# Side-chain requirements of a minibinder against a bacterial HD domain-containing protein

A phenylalanine on one of the target's helices is the landmark of this site, approached by side chains from two helices of the binder. The target is a bacterial HD domain-containing protein, possibly a single domain of it, and the binder is a 63-residue minibinder. All structures and binding outcomes described here are computed, and none is measured at the bench.

Target sequence: MPPLEKHIKTSMEKTGKDFKAVHEWIDSDPVKKAERHDITKIYEYGKMIEEQYGKDAREEYIRHIHDDVKAKFEHIRHDLEKSIAETLAYFGVK

Starting binder sequence: RSSLEEEYKMAMEIGISLFKIVKENPDDGIFRSFFESIRDETRDVFGENSAVYKILEWLKERL

Backbone model:
Amino acid sequence: MPPLEKHIKTSMEKTGKDFKAVHEWIDSDPVKKAERHDITKIYEYGKMIEEQYGKDAREEYIRHIHDDVKAKFEHIRHDLEKSIAETLAYFGVK
Amino acid sequence: RSSLEEEYKMAMEIGISLFKIVKENPDDGIFRSFFESIRDETRDVFGENSAVYKILEWLKERL
């Protein structure tokens, strides 16, 4: 899972601004964190972020969620590749 | 396996949620791009012949 600092860095690299308040809202409240990553609410929360911080902030909120989801898929892929490699080694196949 | 089944369910739920958002908000290209990115992730993770990838392709045709 990408840490808060990686999301801040990505926003700085992509836009020239860090959007730290947005990323902290998403990641920093352990009670609300799961809800704030809920993709079924992404449109609703995107509008809220846009109203409070502007359209560019909405894009960075969505990029944050998108990057978290991609990281989940990358972990799944890595675990599958590792499991395949271990199975092949068990049967003496490189 | 329950772990792979859970991963399939998660991928499908994400894809369907994004499909609905794109359908309800067709003028907003950011969600279309997100949906297509996730469809491609399912191909890379589960394969081009996987049920999840094929279903998300079928949904894309309905956008």

In the starting model, binder A11, I38, E41, T42 and V45 surround that phenylalanine, target F73. Further along, binder I30, F31 and F34 cover a patch rich in isoleucine, made up of target I39, I42, I62 and I65 and bordered by Y43. Binder D28 forms a salt bridge with target R58, and binder S37 a hydrogen bond with target H66. Every mutation is in the binder, and each mutant is built on and compared with the incumbent, the best design so far.

## The isoleucine patch and the surroundings of target F73

If N25W and F31W are made together, the binder is predicted to bind the target far worse. In the incumbent, loop residue N25 lies against target Y43, while F31, on the second helix, meets target I42, Y43 and I62. The mutant cannot be placed reliably on the target. Two tryptophans may overcrowd this corner, although neither can be blamed individually.

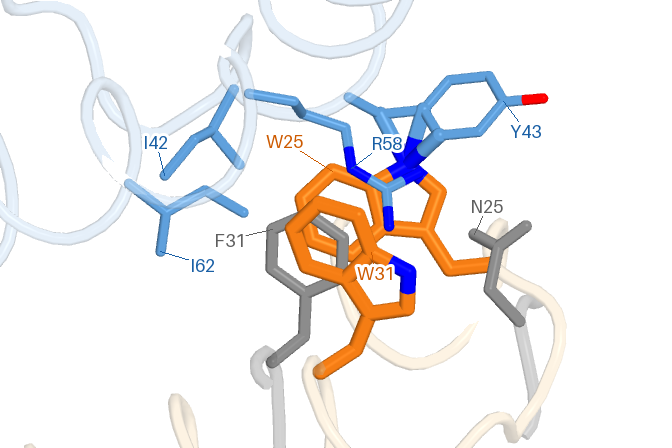
Binder N25W and F31W near target I42, Y43, R58 and I62, with old side chains in gray, new ones in orange and target residues in blue. In every panel, a dashed line is a polar contact in that particular model; the text follows the consensus of the predictions, so the two can differ.

The pair I21L and F31Q is a large loss for predicted binding. Binder I21, on the first helix, only grazes target I39 and I42, whereas F31 is well engaged, and the mutant has no dependable bound model. A polar amide facing the isoleucines is the likelier cause, but the two mutations are not separated.

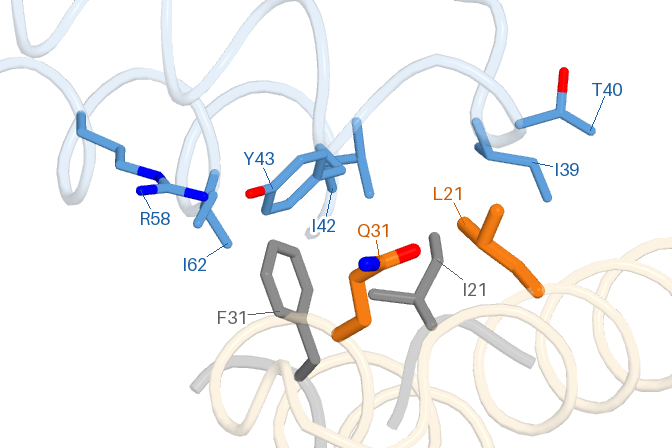
Binder I21L and F31Q with target I39, T40, I42, Y43 and I62.

With F34Y in place, the binder is expected to hold the target much more loosely. Binder F34 reaches from the second helix into the middle of the patch, touching target I39, I42, I62, I65 and H66. No convincing arrangement emerges for the tyrosine. Its only addition is a hydroxyl, which suggests that the pocket lacks either the room or a hydrogen-bonding partner for one.

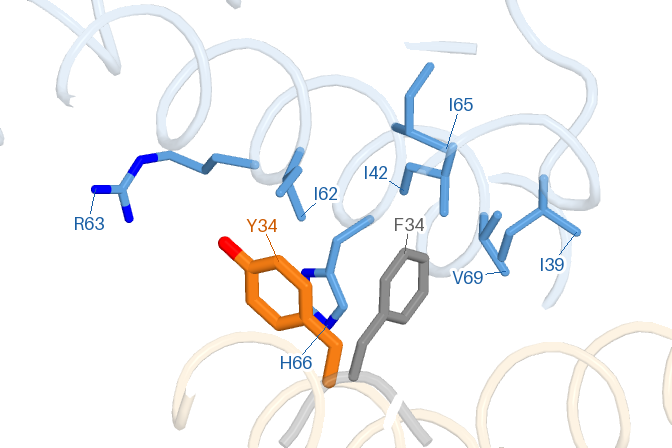
Binder F34Y among target I39, I42, I62, I65 and H66.

As far as modelled binding goes, V45Y is strongly detrimental. Binder V45, late in the second helix, nestles among target F73, I76 and R77. The mutant's position on the target is uncertain, but a space suited to a compact valine is plausibly too tight for a phenol ring.

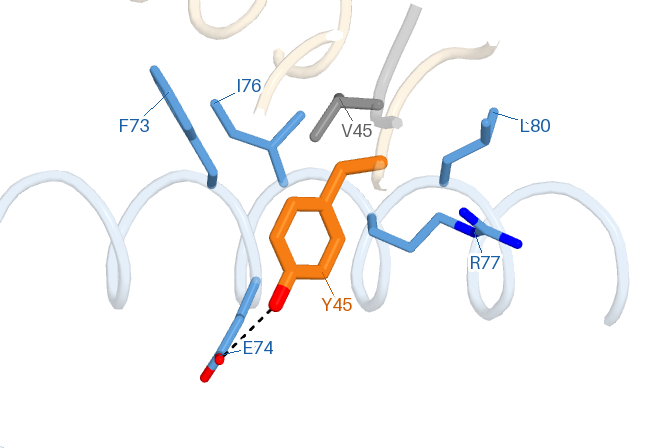
Binder V45Y beside target F73, I76, R77 and L80.

If T42Y is made, the model has the binder binding far worse. Binder T42, a turn earlier on the same helix, touches target F73. The tyrosine does so too, and binder I21 even gains contact with target I42, so the contacts leave this result unexplained.

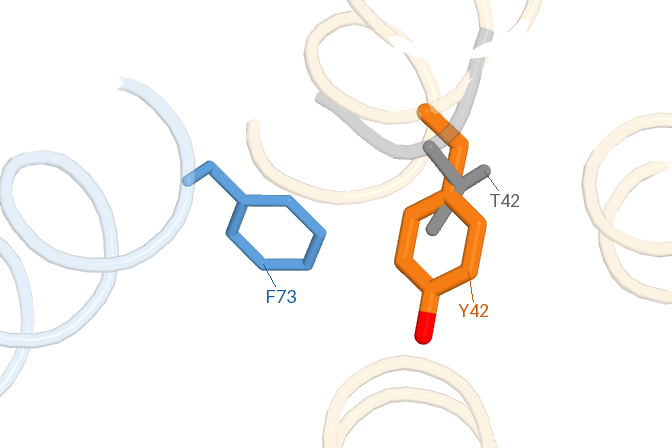
Binder T42Y next to target F73.

F34H is a heavy loss for computed binding. Histidine keeps a flat ring where the phenylalanine meets the target isoleucines, yet the mutant yields no trustworthy complex. As with tyrosine, the probable cost is burying polar atoms among hydrocarbon side chains that cannot replace their hydrogen bonds to water.

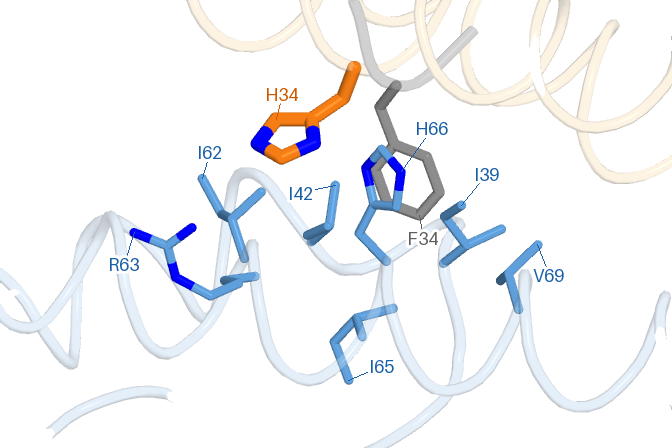
Binder F34H with target I39, I42, I62, I65 and H66.

Once F34L is introduced, the binder is predicted to bind more loosely, though the penalty is smaller than for tyrosine or histidine. Leucine retains target H66 but no longer reaches the isoleucines. Elsewhere, binder I14 loses target V69, while binder L4 and F31 pick up target L80 and R58, respectively. Taken together, the substitutions imply that position 34 needs both a nonpolar surface and the reach of phenylalanine.

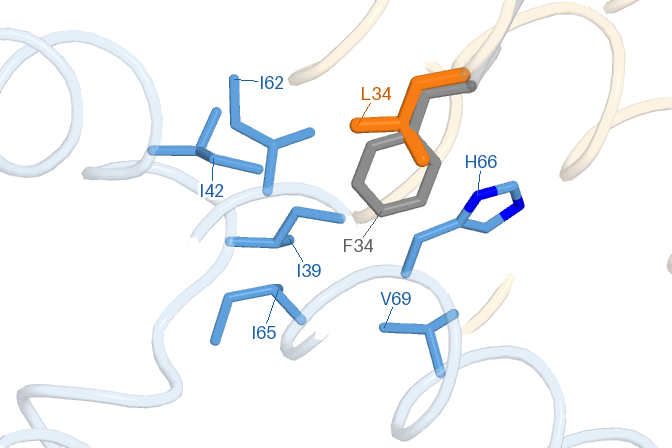
Binder F34L amid target I39, I42, I62, I65, H66 and V69.

For predicted affinity, combining S37G with T42M is severely detrimental. These second-helix positions originally supply the hydrogen bond to target H66 and a contact with target F73, and the mutant finds no well-defined placement. Glycine removes the hydroxyl and tends to destabilize helices, while methionine may be too long for its space. Either could be responsible.

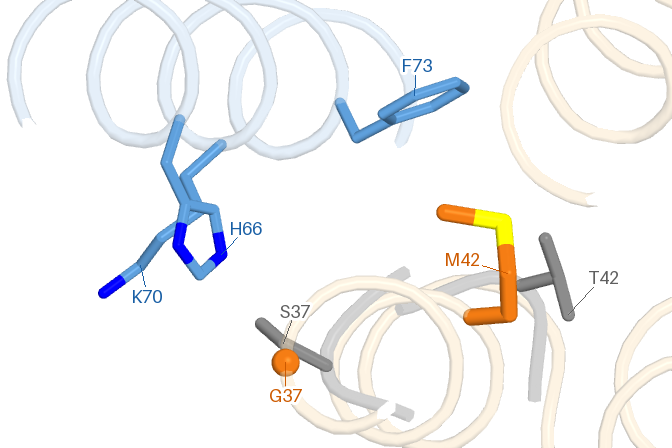
Binder S37G and T42M facing target H66, K70 and F73.

If I30Y is made, the binder is expected to bind much worse. Binder I30, near the start of the second helix, rests on target E59 and I62. Tyrosine keeps I62 and forms a hydrogen bond with target H66, but binder F31 loses target Y43, and binder F34 loses target I42 and I65. The new bond appears to come at the expense of more valuable hydrophobic packing.

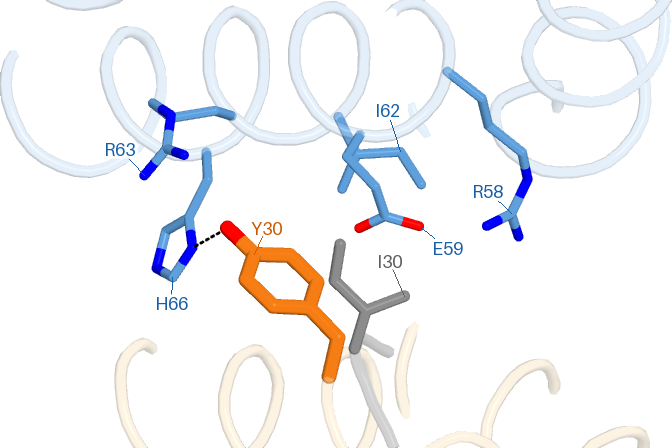
Binder I30Y near target E59, I62 and H66.

## Along the binder's second helix

D44R is a gain for predicted binding, and this mutant becomes the incumbent. The aspartate makes only glancing contact with target R77, whereas the arginine forms a salt bridge with target E74, despite lying near the like charge of R77. The benefit could come from the new ion pair or simply from removing a negative charge near E74, and this comparison cannot distinguish the two.

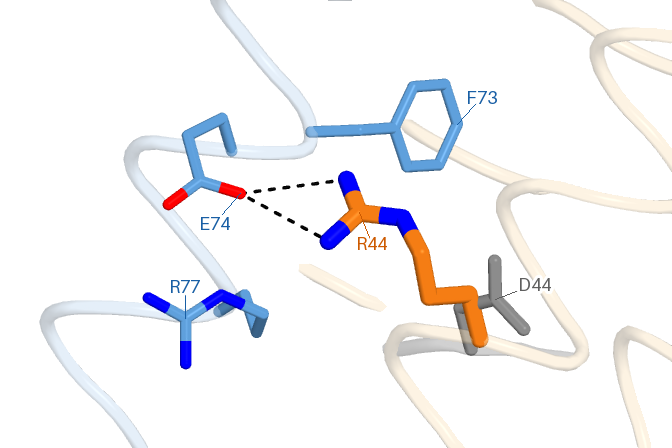
Binder D44R opposite target F73, E74 and R77.

Once F31L is added, the modelled binder holds the target more tightly, and the mutation is carried forward with D44R. Leucine keeps target I42 and Y43 while giving up I62. Binder F34 loses target I39, but the first helix engages more, with I14 reaching target I39 and both L4 and E7 reaching target D79. A smaller side chain that is still hydrophobic may let the helices settle differently, a reading consistent with the poor showing of the mutants containing tryptophan or glutamine here.

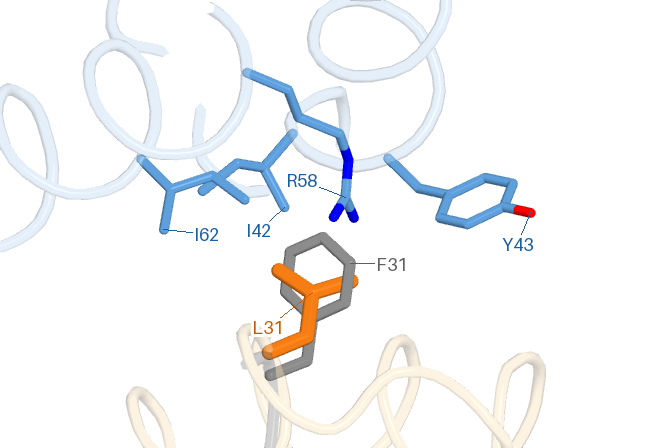
Binder F31L with target I42, Y43, R58 and I62.

In terms of computed binding, E41D is highly detrimental. Binder E41 lies along target K70 and F73. The shorter aspartate keeps both and gains a hydrogen bond to target H66, while binder S37 loses its own bond to that histidine. The exchange of partners may be unfavorable, and aspartate is also a poorer helix former than glutamate.

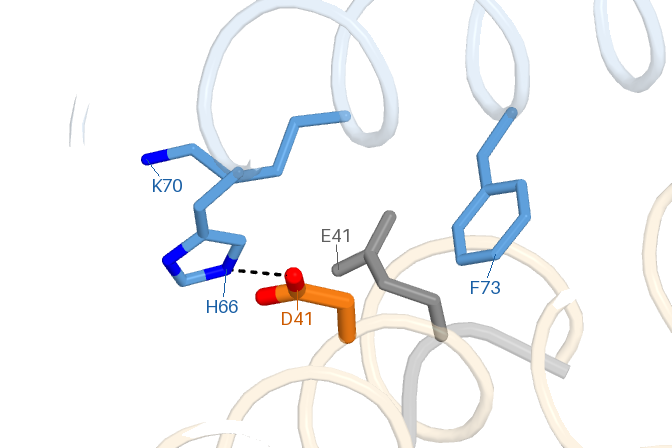
Binder E41D beside target H66, K70 and F73.

## The first helix and the polar rim

If E7D is made, the binder is predicted to bind about equally well, so the incumbent stays. Binder E7, on the first helix, touches target I76 and sits against the similarly charged D79, whereas aspartate retains only I76. Binder L31 and S37 gain packing with target I62 and H66, respectively, while binder L4 and F46 lose target D79 and L80. Any relief of repulsion may be offset by the lost contacts.

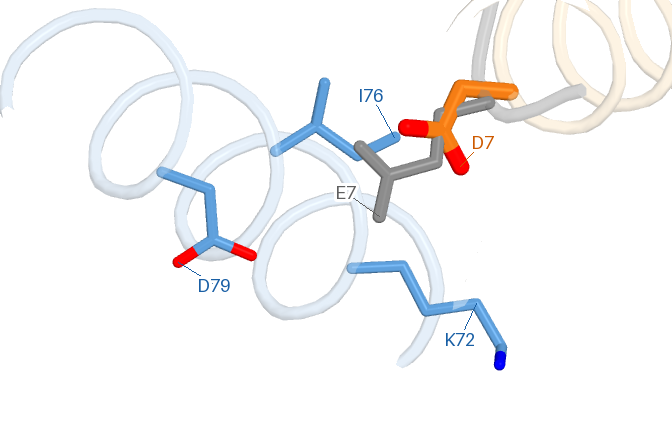
Binder E7D near target K72, I76 and D79.

E7D together with M10W is a gain for modelled binding, and both mutations enter the incumbent. Binder D7 again touches only target I76. A turn along the first helix, M10 reaches just target K72, but tryptophan spreads across V69, K72, F73 and I76. Among other shifts, binder I21 moves from target I42 to Y43, binder N25 gains a hydrogen bond to Y43, and binder I14 loses target V69. Since E7D alone is neutral, the tryptophan is the likely source of the gain, presumably because its broad ring covers nonpolar surface that methionine leaves open.

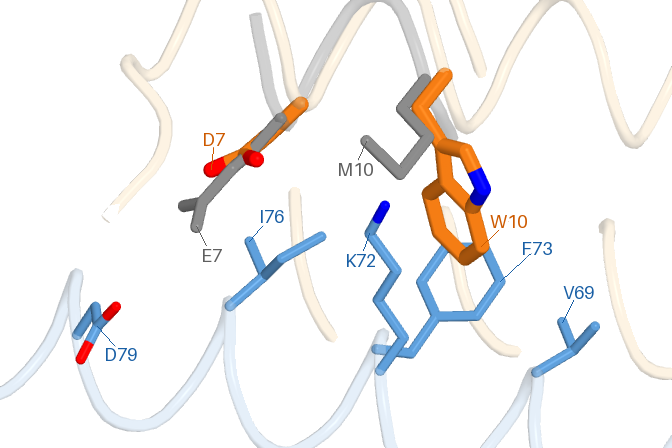
Binder E7D and M10W with target V69, K72, F73, I76 and D79.

With R1Q in place, the binder is expected to bind much as before, and the mutation is not kept. The binder's N-terminal arginine merely brushes target D79, and glutamine makes no lasting contact. This end of the chain seems to contribute little.

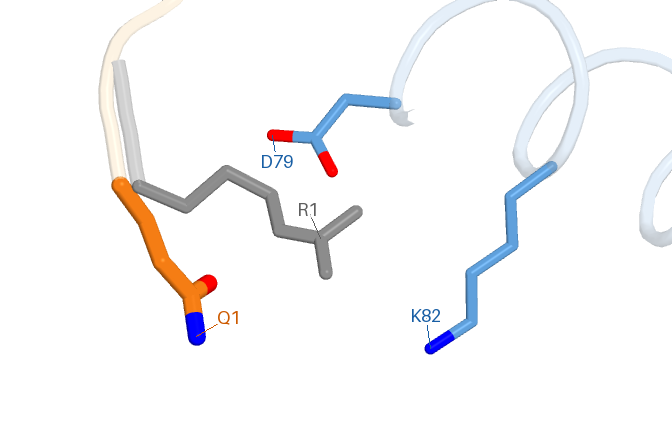
Binder R1Q near target D79 and K82.

As far as predicted binding goes, N25H with E41Q is roughly neutral, leaving the incumbent unchanged. Histidine stays against target Y43 without the asparagine's hydrogen bond, and glutamine preserves the glutamate's contacts with target K70 and F73. Unless the two effects cancel, neither that bond nor the charge at binder position 41 is essential. Set beside E41D, this suggests that length matters more there than charge.

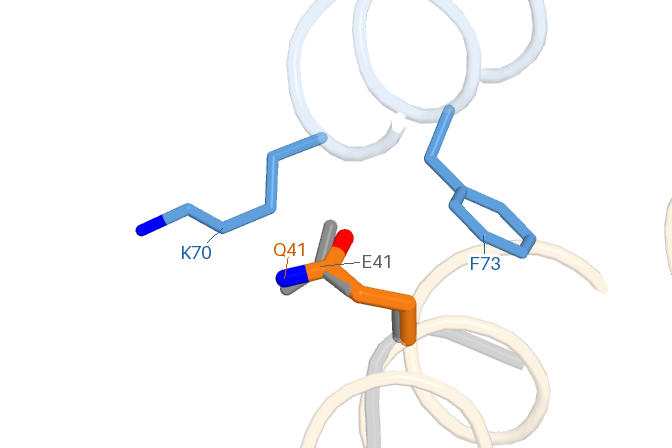
Binder E41Q alongside target K70 and F73.

If R44M is made, computed binding is about equally good, and the incumbent keeps its arginine. Methionine gives up the salt bridge to target E74 and only skims R77. Binder I14 gains target V69 and F73, while binder F34 loses target I62. Because an uncharged residue serves as well, the earlier gain from D44R may owe more to removing aspartate than to forming an ion pair.

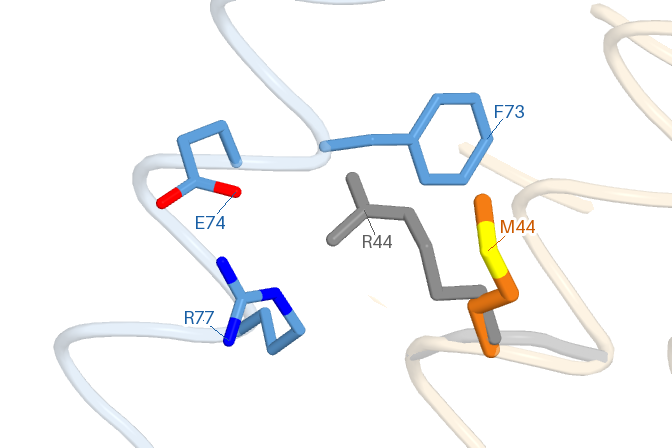
Binder R44M opposite target F73, E74 and R77.

The combination of D7Q and W10Q is a loss for predicted binding. Binder Q7 keeps target I76 and adds a hydrogen bond to D79, while Q10 trades the tryptophan's broad packing for a hydrogen bond to target K72. Other contacts rearrange, including the loss of the bond between binder N25 and target Y43. The mutations are not tested separately, but the result supports the inference that polar bonds at the rim do not make up for nonpolar coverage around target F73.

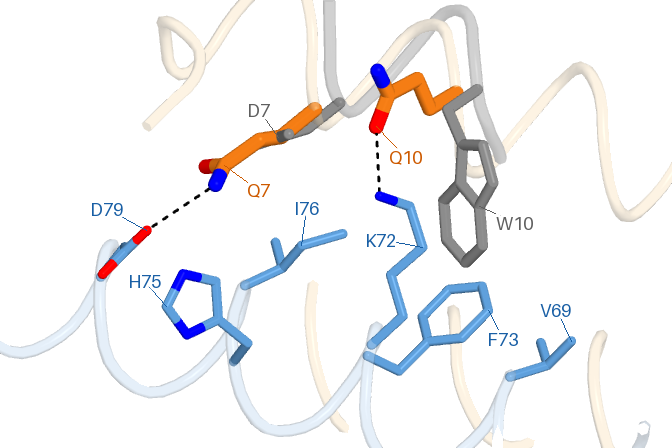
Binder D7Q and W10Q with target V69, K72, F73, I76 and D79.

## The interface as a whole

The best design overall carries E7D, M10W, F31L and D44R. It is predicted to bind far better than the starting design, and its interface is modelled with confidence.

Final binder sequence: RSSLEEDYKWAMEIGISLFKIVKENPDDGILRSFFESIRDETRRVFGENSAVYKILEWLKERL

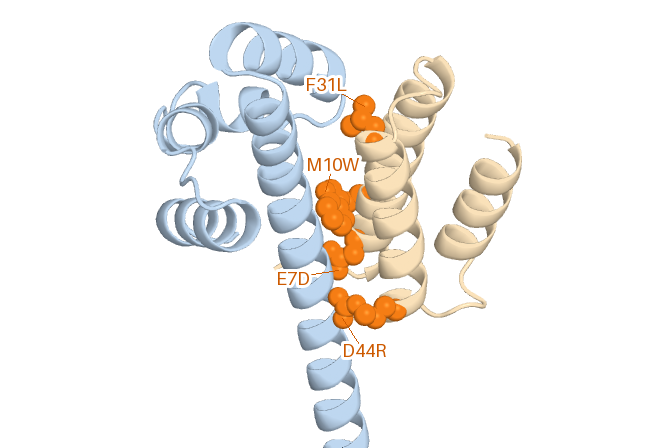
The whole final complex, with the target in pale blue, the binder in pale orange and the side chains that differ from the start as orange spheres.

The predictions favor a binder that covers two neighboring hydrophobic areas with closely fitted side chains. At the target's isoleucine patch, they prefer phenylalanine at binder position 34, supported by leucine at 31 and isoleucine at 30. Around target F73, they prefer a broad tryptophan at binder position 10, with compact threonine and valine at 42 and 45. Between these areas, the favored designs retain the hydrogen bond from binder S37 to target H66 and a side chain as long as glutamate or glutamine at 41.

The rim is more permissive in the models: binder positions 1, 7 and 25 tolerate some polar exchanges, and 44 accepts arginine or methionine. The predictions argue against aspartate at 41 or 44, a smaller or more polar residue at 34, and tyrosine at 30, 42 or 45. They also disfavor gaining a hydrogen bond at the price of hydrophobic packing in either area.